Engineer: What is the target?

Analyst: A Bacillales protein, or possibly one domain of it, annotated as containing RNA polymerase sigma-70 region 4. The site is mostly helical and mixes charged and hydrophobic side chains.

Engineer: The binder is a nanobody, numbered sequentially rather than by an antibody scheme.

Target: MNLWIGDYLKLRNDIYYLEFKLTDPELPKKEIVDVRKKLDERLYREGQFKVILKSFDDLENQILIMRYAEGLTLNKVAENLGYTVQYIYNKHAKILETISTFERLHTELKQFEKNFPLQRKK

Starting binder: DVQLVESGGGLVQPGGSLRLSCAASGRTIKYLPMGWFRQAPGKEREFVVAINSKGTTKDAVSLEGRFTISRDNAKNTVYLQINSLRPEDTAVYYCASDKVISSWLGSGPEDYDYWGQGTLVTVSS

This is the structural model for those sequences.
């Protein structure tokens, strides 16, 4: 499993846990502030990932939901959607490659901006 | 694709209550953010309330908590409970769905991908 998908799954679990903590009436005020800050940071990161997911079509999003929210194997995803296993396997691999490419490009562009501040361009 | 059909609109008296339903078909909405918007004549579509797959909600502050969203995943349906109805609540109410799994709850129409045809709520003046 590549780090991008693992990071997303962990992020969603962290958000759920942090939201659950905020329902505790005995949570000290200082801890509420800390939990809220952590939650806001994770929601921001999830929002960035959501932008990437919005670029995928309906089939691609169904594959992601079935695989990562429902926990189905790709064989079961293919069976449920009426496609060959190989087609779904290839589609899933392309989705993961696309996500990885966006993350790599984001990192490269931030590094470029560090080396060439905007005041060097008009 | 997700298809959404609202129902339960009608004529109501001020101070009354109404429950709207949004039946989804084509796919399960279990994992998707869902929302309600409304549009009064001559105005832009306005955010009312939204709910994510975990049950976390977000509502429009200006509506003073009079609008409550809930979901019944077994029926693939989302509800809007409207309490203490006022004449200014007269509008066509729309159900909306995000296409991606997310905890994030958008308050703009651009945050949602699938829309119903709407159900009219009229509050007598």
């Amino acid at each position: 499993m590549n780090l991008w998908i693992g990071d997303y799954l962990k992020l969603r679990n962290d958000i759920y846990y942090l939201e659950f903590k905020l329902t505790d009436p005995e949570l000290p005020k200082k801890e509420i502030v800390d939990v809220r800050k952590k939650l806001d940071e994770r929601l921001y990161r999830e929002g960035q990932f959501k932008v990437i997911l919005k670029s995928f079509d309906d089939l691609e999003n169904q594959i992601l939901i079935m695989r990562y929210a429902e926990g189905l194997t790709l064989n079961k995803v293919a069976e449920n959607l009426g496609y060959t296993v190989q087609y779904i396997y290839n589609k899933h691999a392309k989705i993961l490659e696309t996500i990885s490419t966006f993350e790599r490009l984001h990192t490269e562009l931030k590094q470029f901006e560090k080396n060439f501040p905007l005041q060097r361009k008009k | 694709d997700v298809q959404l059909v609202e129902s339960g609109g009608g004529l109501v008296q001020p101070g009354g209550s109404l429950r709207l339903s949004c039946a989804a078909s084509g796919r399960t909405i279990k994992y998707l953010p869902m929302g309600w918007f409304r549009q009064a004549p001559g105005k832009e579509r306005e955010f009312v309330v939204a709910i994510n797959s975990k049950g976390t909600t977000k509502d429009a502050v200006s509506l003073e908590g009079r609008f409550t969203i809930s979901r019944d995943n077994a029926k693939n349906t989302v509800y809007l409970q409207i309490n203490s109805l006022r004449p200014e609540d007269t509008a066509v109410y729309y159900c909306a769905s995000d296409k991606v799994i997310s905890s994030w709850l958008g308050s703009g129409p651009e945050d949602y991908d699938y829309w119903g045809q709407g159900t009219l709520v009229t509050v007598s003046s």

What is the evidence?

Analyst: Every structure and binding outcome here is computed, not measured. Each candidate is compared with the incumbent, the best design so far.

Engineer: What does p.Ser103Gln do in CDR3?

Analyst: Predicted affinity falls. Serine lies against the target's Ile15 and hydrogen-bonds to Glu46 through both backbone and side chain. Glutamine may be too long to preserve that geometry, but no reliable pose emerges to show it.

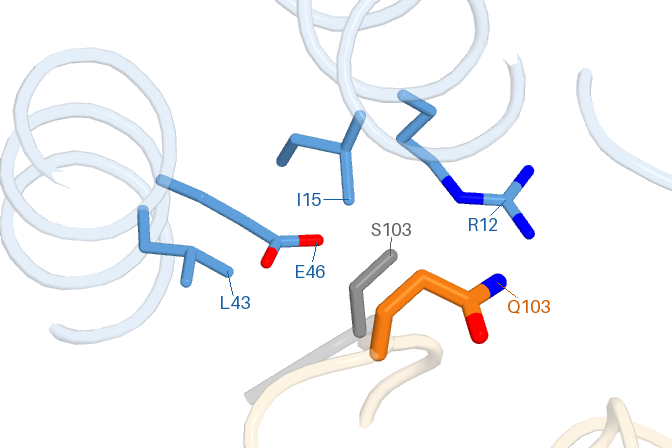
The p.Ser103Gln mutation, with the old side chain gray, the new one orange, and target residues Arg12, Ile15, Leu43 and Glu46 blue. Throughout, dashed lines are the polar contacts of just the one model drawn; the text follows the consensus of the predictions, so the two can differ.

Engineer: And p.Asp113Gly, in the same loop?

Analyst: The modelled interface deteriorates. Aspartate forms a salt bridge with the target's Lys54, which glycine cannot supply. The candidate's placement is uncertain.

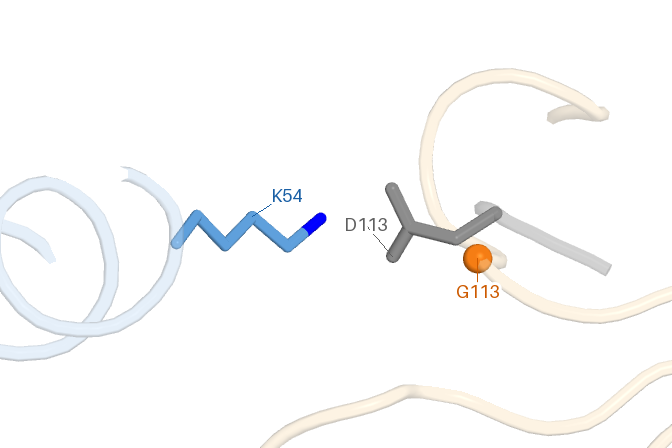
The p.Asp113Gly mutation near target Lys54.

Engineer: What about p.Tyr31Lys in CDR1?

Analyst: It lowers predicted affinity. The tyrosine rests on the target's Ile65, Ala69 and Glu70. A flexible, charged lysine probably replaces that broad ring poorly, though the model cannot place this candidate with confidence.

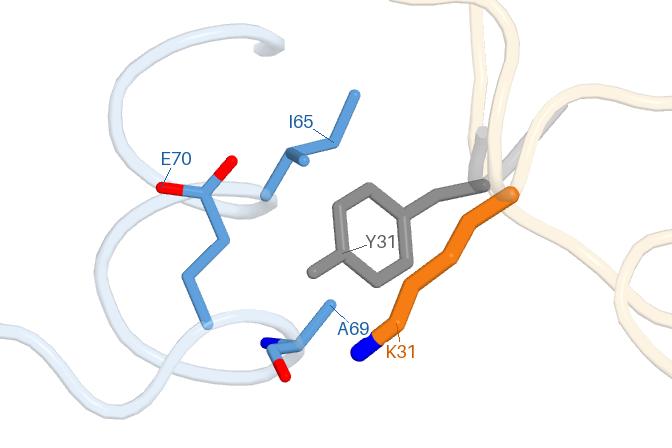
The p.Tyr31Lys variant laid onto the earlier design's pose, with target Ile65, Ala69 and Glu70.

Engineer: How does p.Asp98Asn in CDR3 fare?

Analyst: Predicted affinity falls. Aspartate pairs with two target lysines, Lys50 and Lys54. Asparagine has nearly the same shape and yields no dependable pose, which suggests the negative charge matters.

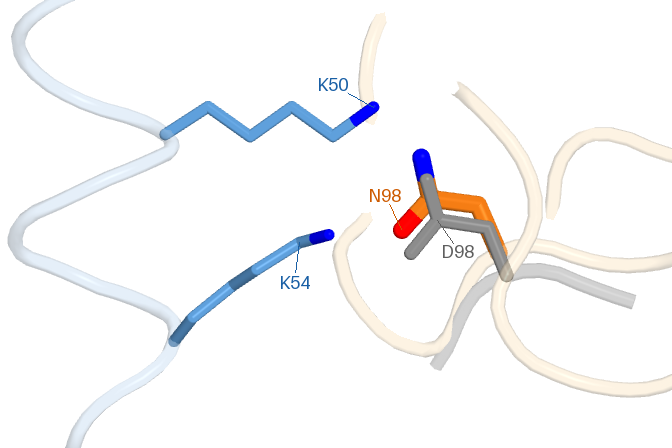
The p.Asp98Asn mutation beside target Lys50 and Lys54.

Engineer: And p.Lys54Asn, in the binder's CDR2?

Analyst: The modelled interface improves. The binder's lysine lies against the target's Tyr16 but also near the positive Arg12. Asparagine keeps the Tyr16 contact, and removing the repulsion is the likely benefit. This candidate becomes the incumbent.

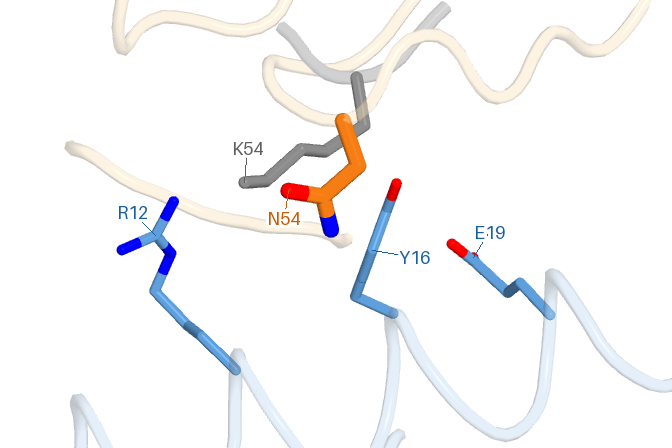
The p.Lys54Asn mutation with target Arg12, Tyr16 and Glu19.

Engineer: What follows from p.Trp104Thr in CDR3?

Analyst: Predicted affinity rises, so the mutation is kept. Tryptophan's backbone hydrogen-bonds to the target's Glu46, whereas threonine only brushes Leu43 and Glu46. Meanwhile, the binder's Ser102 gains a hydrogen bond to target Lys50. Shedding the bulky ring may let the loop settle better.

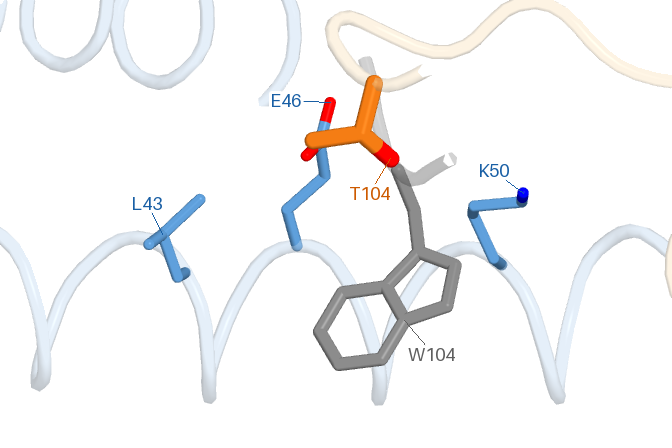
The p.Trp104Thr mutation with target Leu43, Glu46 and Lys50.

Engineer: Back in CDR2, what about p.Asn54Val?

Analyst: The modelled interface deteriorates. Valine sits more fully against the target's Tyr16, which asparagine only grazes in the incumbent, and the binder's Thr104 gains a hydrogen bond to target Glu46. Those gains do not explain the result, though a neutral polar residue may suit this spot better.

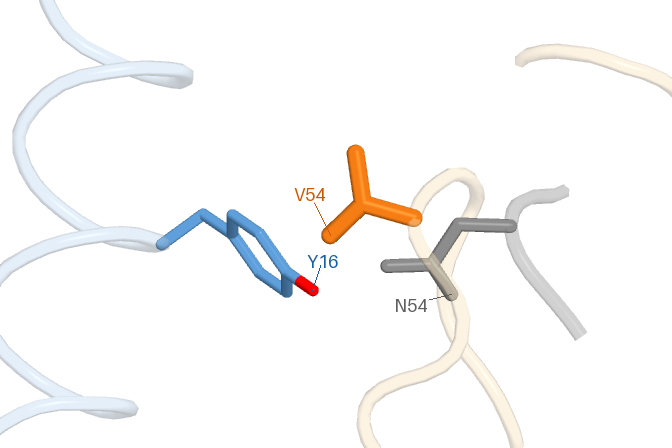
The p.Asn54Val mutation beside target Tyr16.

Engineer: What does p.Ser103Phe do?

Analyst: Predicted affinity is essentially unchanged, and the incumbent stays. Phenylalanine trades serine's contact with target Tyr16 for packing against Arg12, Ile15 and Glu46. It keeps the backbone hydrogen bond to Glu46 but loses the side-chain one. Elsewhere, binder Thr104 gains a bond to Glu46, while Ser102 loses its bond to Lys50. The changes seem to cancel.

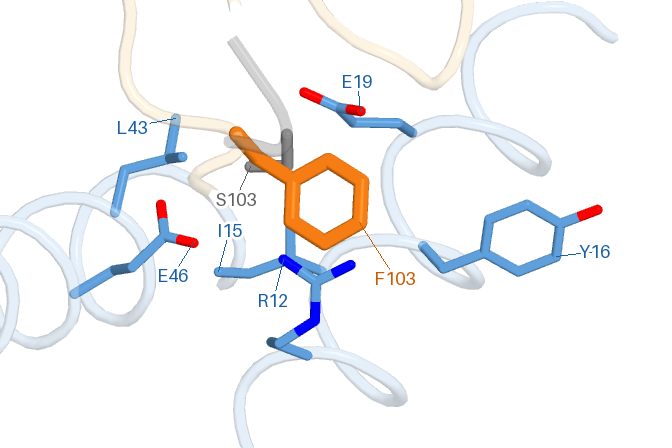
The p.Ser103Phe mutation among target Arg12, Ile15, Tyr16, Glu19, Leu43 and Glu46.

Engineer: And p.Thr104Pro, next door?

Analyst: Predicted affinity falls sharply, with no trustworthy pose. Threonine makes only light contact with the target's Leu43 and Glu46, so the cause may lie in the backbone: proline restricts its shape and has no amide hydrogen to donate.

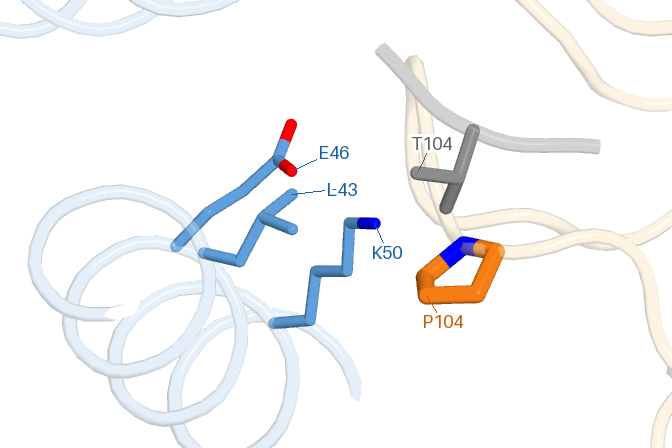
The p.Thr104Pro mutation with target Leu43, Glu46 and Lys50.

Engineer: How about p.Ser102Trp, also in CDR3?

Analyst: The modelled interface deteriorates. Serine touches and hydrogen-bonds to the target's Lys50. Tryptophan instead lies against Leu9, Arg12 and Ala69, with a backbone bond to Tyr16. Binder Thr104 gains bonds to Glu46, but Ser103 loses its backbone bond there, Ile101 leaves target Arg12, and Arg27 leaves target Gln62. The large ring appears to force a rearrangement.

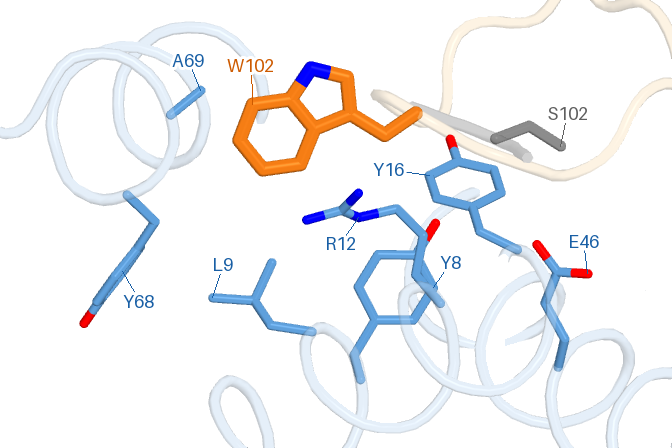
The p.Ser102Trp mutation with target Tyr8, Leu9, Arg12, Tyr16, Glu46, Tyr68 and Ala69.

Engineer: What happens with p.Val100Leu in that loop?

Analyst: Predicted affinity falls steeply. Valine nestles against the target's Lys50, Leu53 and Lys54. Leucine is also hydrophobic but reaches further, so it may not fit. Its pose is too uncertain to confirm that.

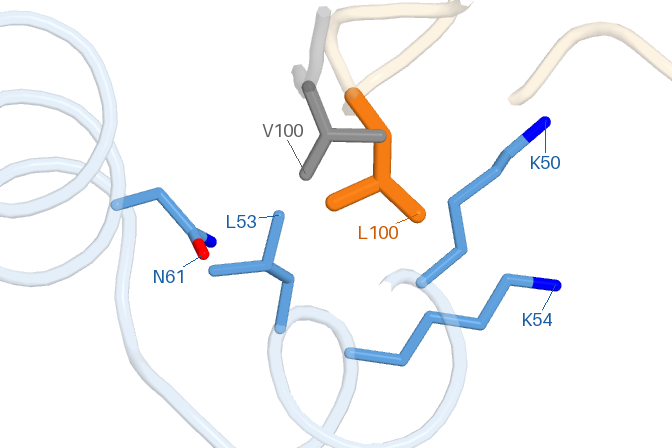
The p.Val100Leu mutation with target Lys50, Leu53, Lys54 and Asn61.

Engineer: And p.Arg27Phe in CDR1?

Analyst: The modelled interface improves, making this the incumbent. Arginine rests on the target's Gln62, which phenylalanine hardly reaches. Elsewhere, binder Asn52 gains a hydrogen bond to target Tyr16, Ile101 meets Leu9 and Ser103 meets Arg12, although Val100 loses contact with Lys50. Any benefit is probably indirect, since the ring itself adds little contact.

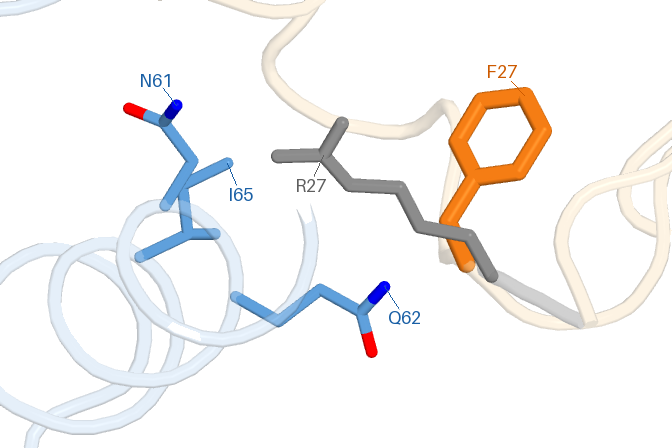
The p.Arg27Phe mutation near target Asn61, Gln62 and Ile65.

Engineer: What does p.Ser103Tyr bring?

Analyst: Predicted affinity rises, and the mutation carries forward. Tyrosine keeps serine's current contacts with target Arg12, Ile15 and Tyr16, and its backbone bond to Glu46. It gives up the side-chain bond to Glu46 but reaches Glu19 and hydrogen-bonds there. Binder Asn54 now touches Arg12 and bonds to Asn13, and Val100 regains Lys50, while Asn52 loses its Tyr16 bond. Since phenylalanine makes little difference in an earlier incumbent, the hydroxyl plausibly provides the advantage.

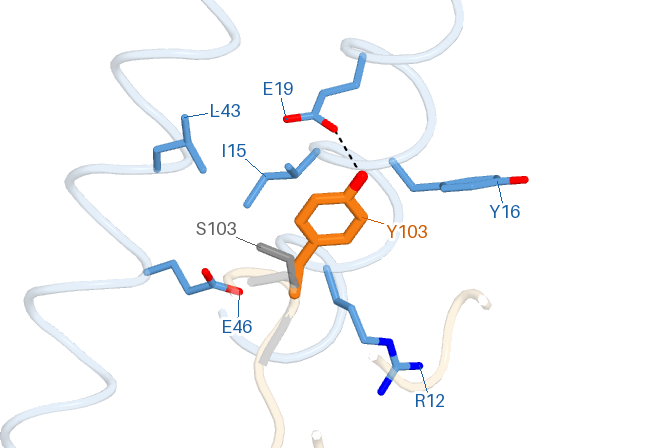
The p.Ser103Tyr mutation among target Arg12, Ile15, Tyr16, Glu19, Leu43 and Glu46.

Engineer: What about p.Thr56Phe in CDR2?

Analyst: The modelled interface deteriorates badly. Threonine just skims the target's Tyr16, while phenylalanine packs against Glu19, Leu22 and Thr23. New hydrogen bonds join binder Asn52 and Asn54 to Glu19, and Ser102 to Glu46. However, Asn54 leaves Arg12 and Asn13, and Ile101 leaves Leu9. The ring may pull the binder away from more useful contacts.

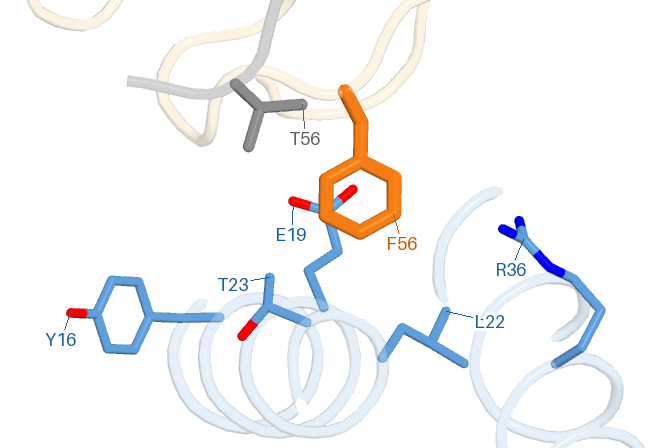
The p.Thr56Phe mutation with target Tyr16, Glu19, Leu22, Thr23 and Arg36.

Engineer: And p.Tyr103Arg?

Analyst: There is a large fall in predicted affinity. Arginine forms a salt bridge with the target's Glu19 and retains most of tyrosine's contacts, but not the one with Arg12. Binder Asn54 loses Arg12 and Asn13, and Thr104 loses a backbone bond to Glu46, though Ile101 gains packing on Tyr8. A positive charge near Arg12 may cost more than the salt bridge returns.

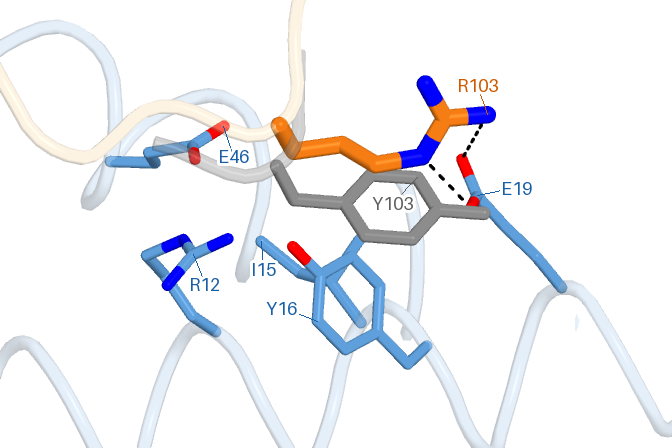
The p.Tyr103Arg mutation with target Arg12, Ile15, Tyr16, Glu19 and Glu46.

Engineer: How does p.Val100Leu fare in this incumbent?

Analyst: Predicted affinity again falls sharply, without a credible pose. Valine still sits against target Lys50, Leu53 and Lys54, and the same result in two backgrounds supports a tight fit there.

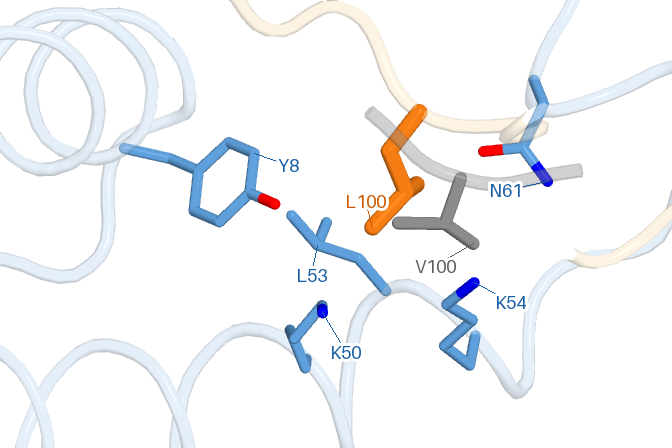
The p.Val100Leu mutation with target Tyr8, Lys50, Leu53, Lys54 and Asn61.

Engineer: What about p.Leu32Phe in CDR1?

Analyst: The modelled interface deteriorates severely, and the pose becomes uncertain. Leucine scarcely touches the target's Ile65, so that contact explains little. A larger ring might disturb the binder's own loop packing.

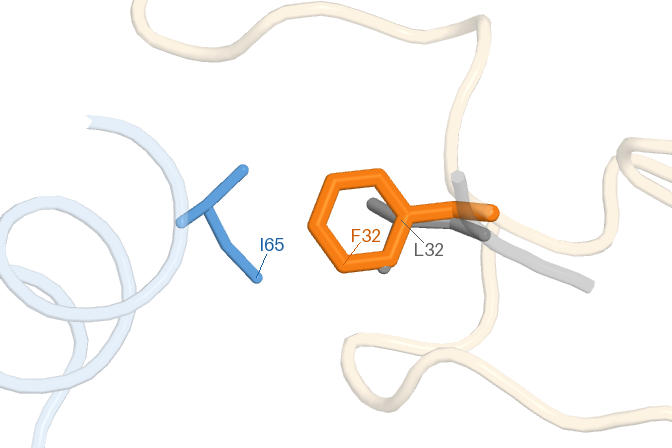
The p.Leu32Phe mutation near target Ile65.

Engineer: And p.Ser102Tyr?

Analyst: Predicted affinity falls a long way. Tyrosine keeps serine's packing against target Glu46 and Lys50 but loses the hydrogen bond to Lys50. Binder Asn54 also parts from Arg12 and Asn13, while Leu32 gains packing on Ile65 and Ile101 on Tyr8. Together with tryptophan, this suggests the position needs a small residue.

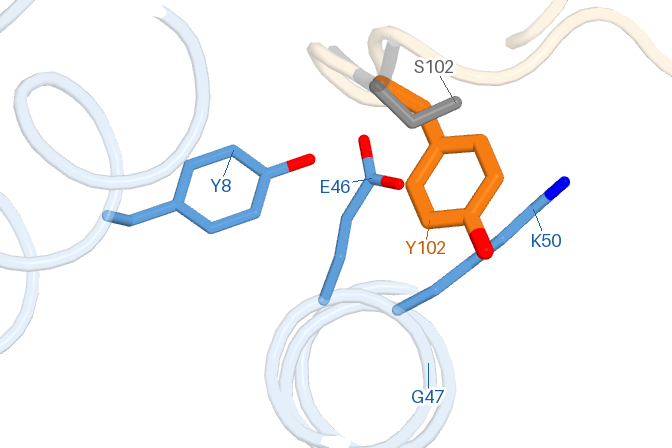
The p.Ser102Tyr mutation with target Tyr8, Glu46, Gly47 and Lys50.

Engineer: Which design comes out best?

Analyst: The one carrying p.Arg27Phe, p.Lys54Asn, p.Ser103Tyr and p.Trp104Thr. Its modelled interface is confident and much improved over the start.

Final binder: DVQLVESGGGLVQPGGSLRLSCAASGFTIKYLPMGWFRQAPGKEREFVVAINSNGTTKDAVSLEGRFTISRDNAKNTVYLQINSLRPEDTAVYYCASDKVISYTLGSGPEDYDYWGQGTLVTVSS

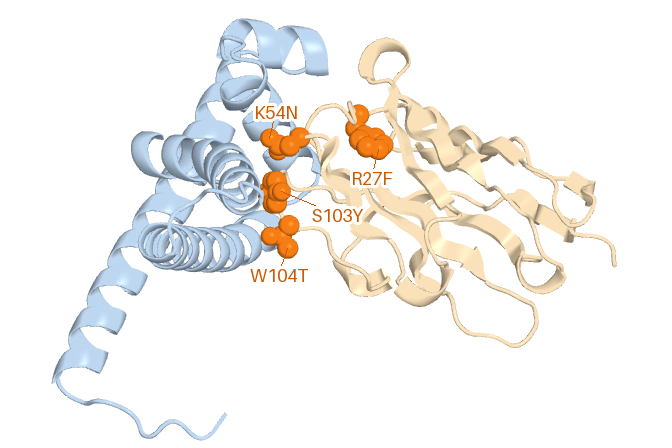
The final complex, with the target pale blue, the binder pale orange and the side chains that differ from the start as orange spheres.

Engineer: So what does this target want from a binder?

Analyst: The predictions favor an interface carried mainly by CDR3. Acidic Asp98 and Asp113 meet the target's Lys50 and Lys54 patch, with compact Val100 alongside. Ile101 covers target Leu9, Arg12 and Ile65, and Tyr114 bonds to Asp58. Small, polar Ser102 and Thr104 bond to target Lys50 and Glu46, respectively, while Tyr103 offers a ring to the Arg12, Ile15 and Tyr16 surface and a hydroxyl to Glu19.

In the other loops, they favor aromatic Tyr31 over target Ile65 and Ala69, neutral polar Asn54 beside Arg12 and Asn13, and phenylalanine over arginine at binder position 27. They disfavor removing either CDR3 acid, placing positive charge near target Arg12, putting proline at binder position 104, and adding bulk at positions 32, 56, 100 or 102.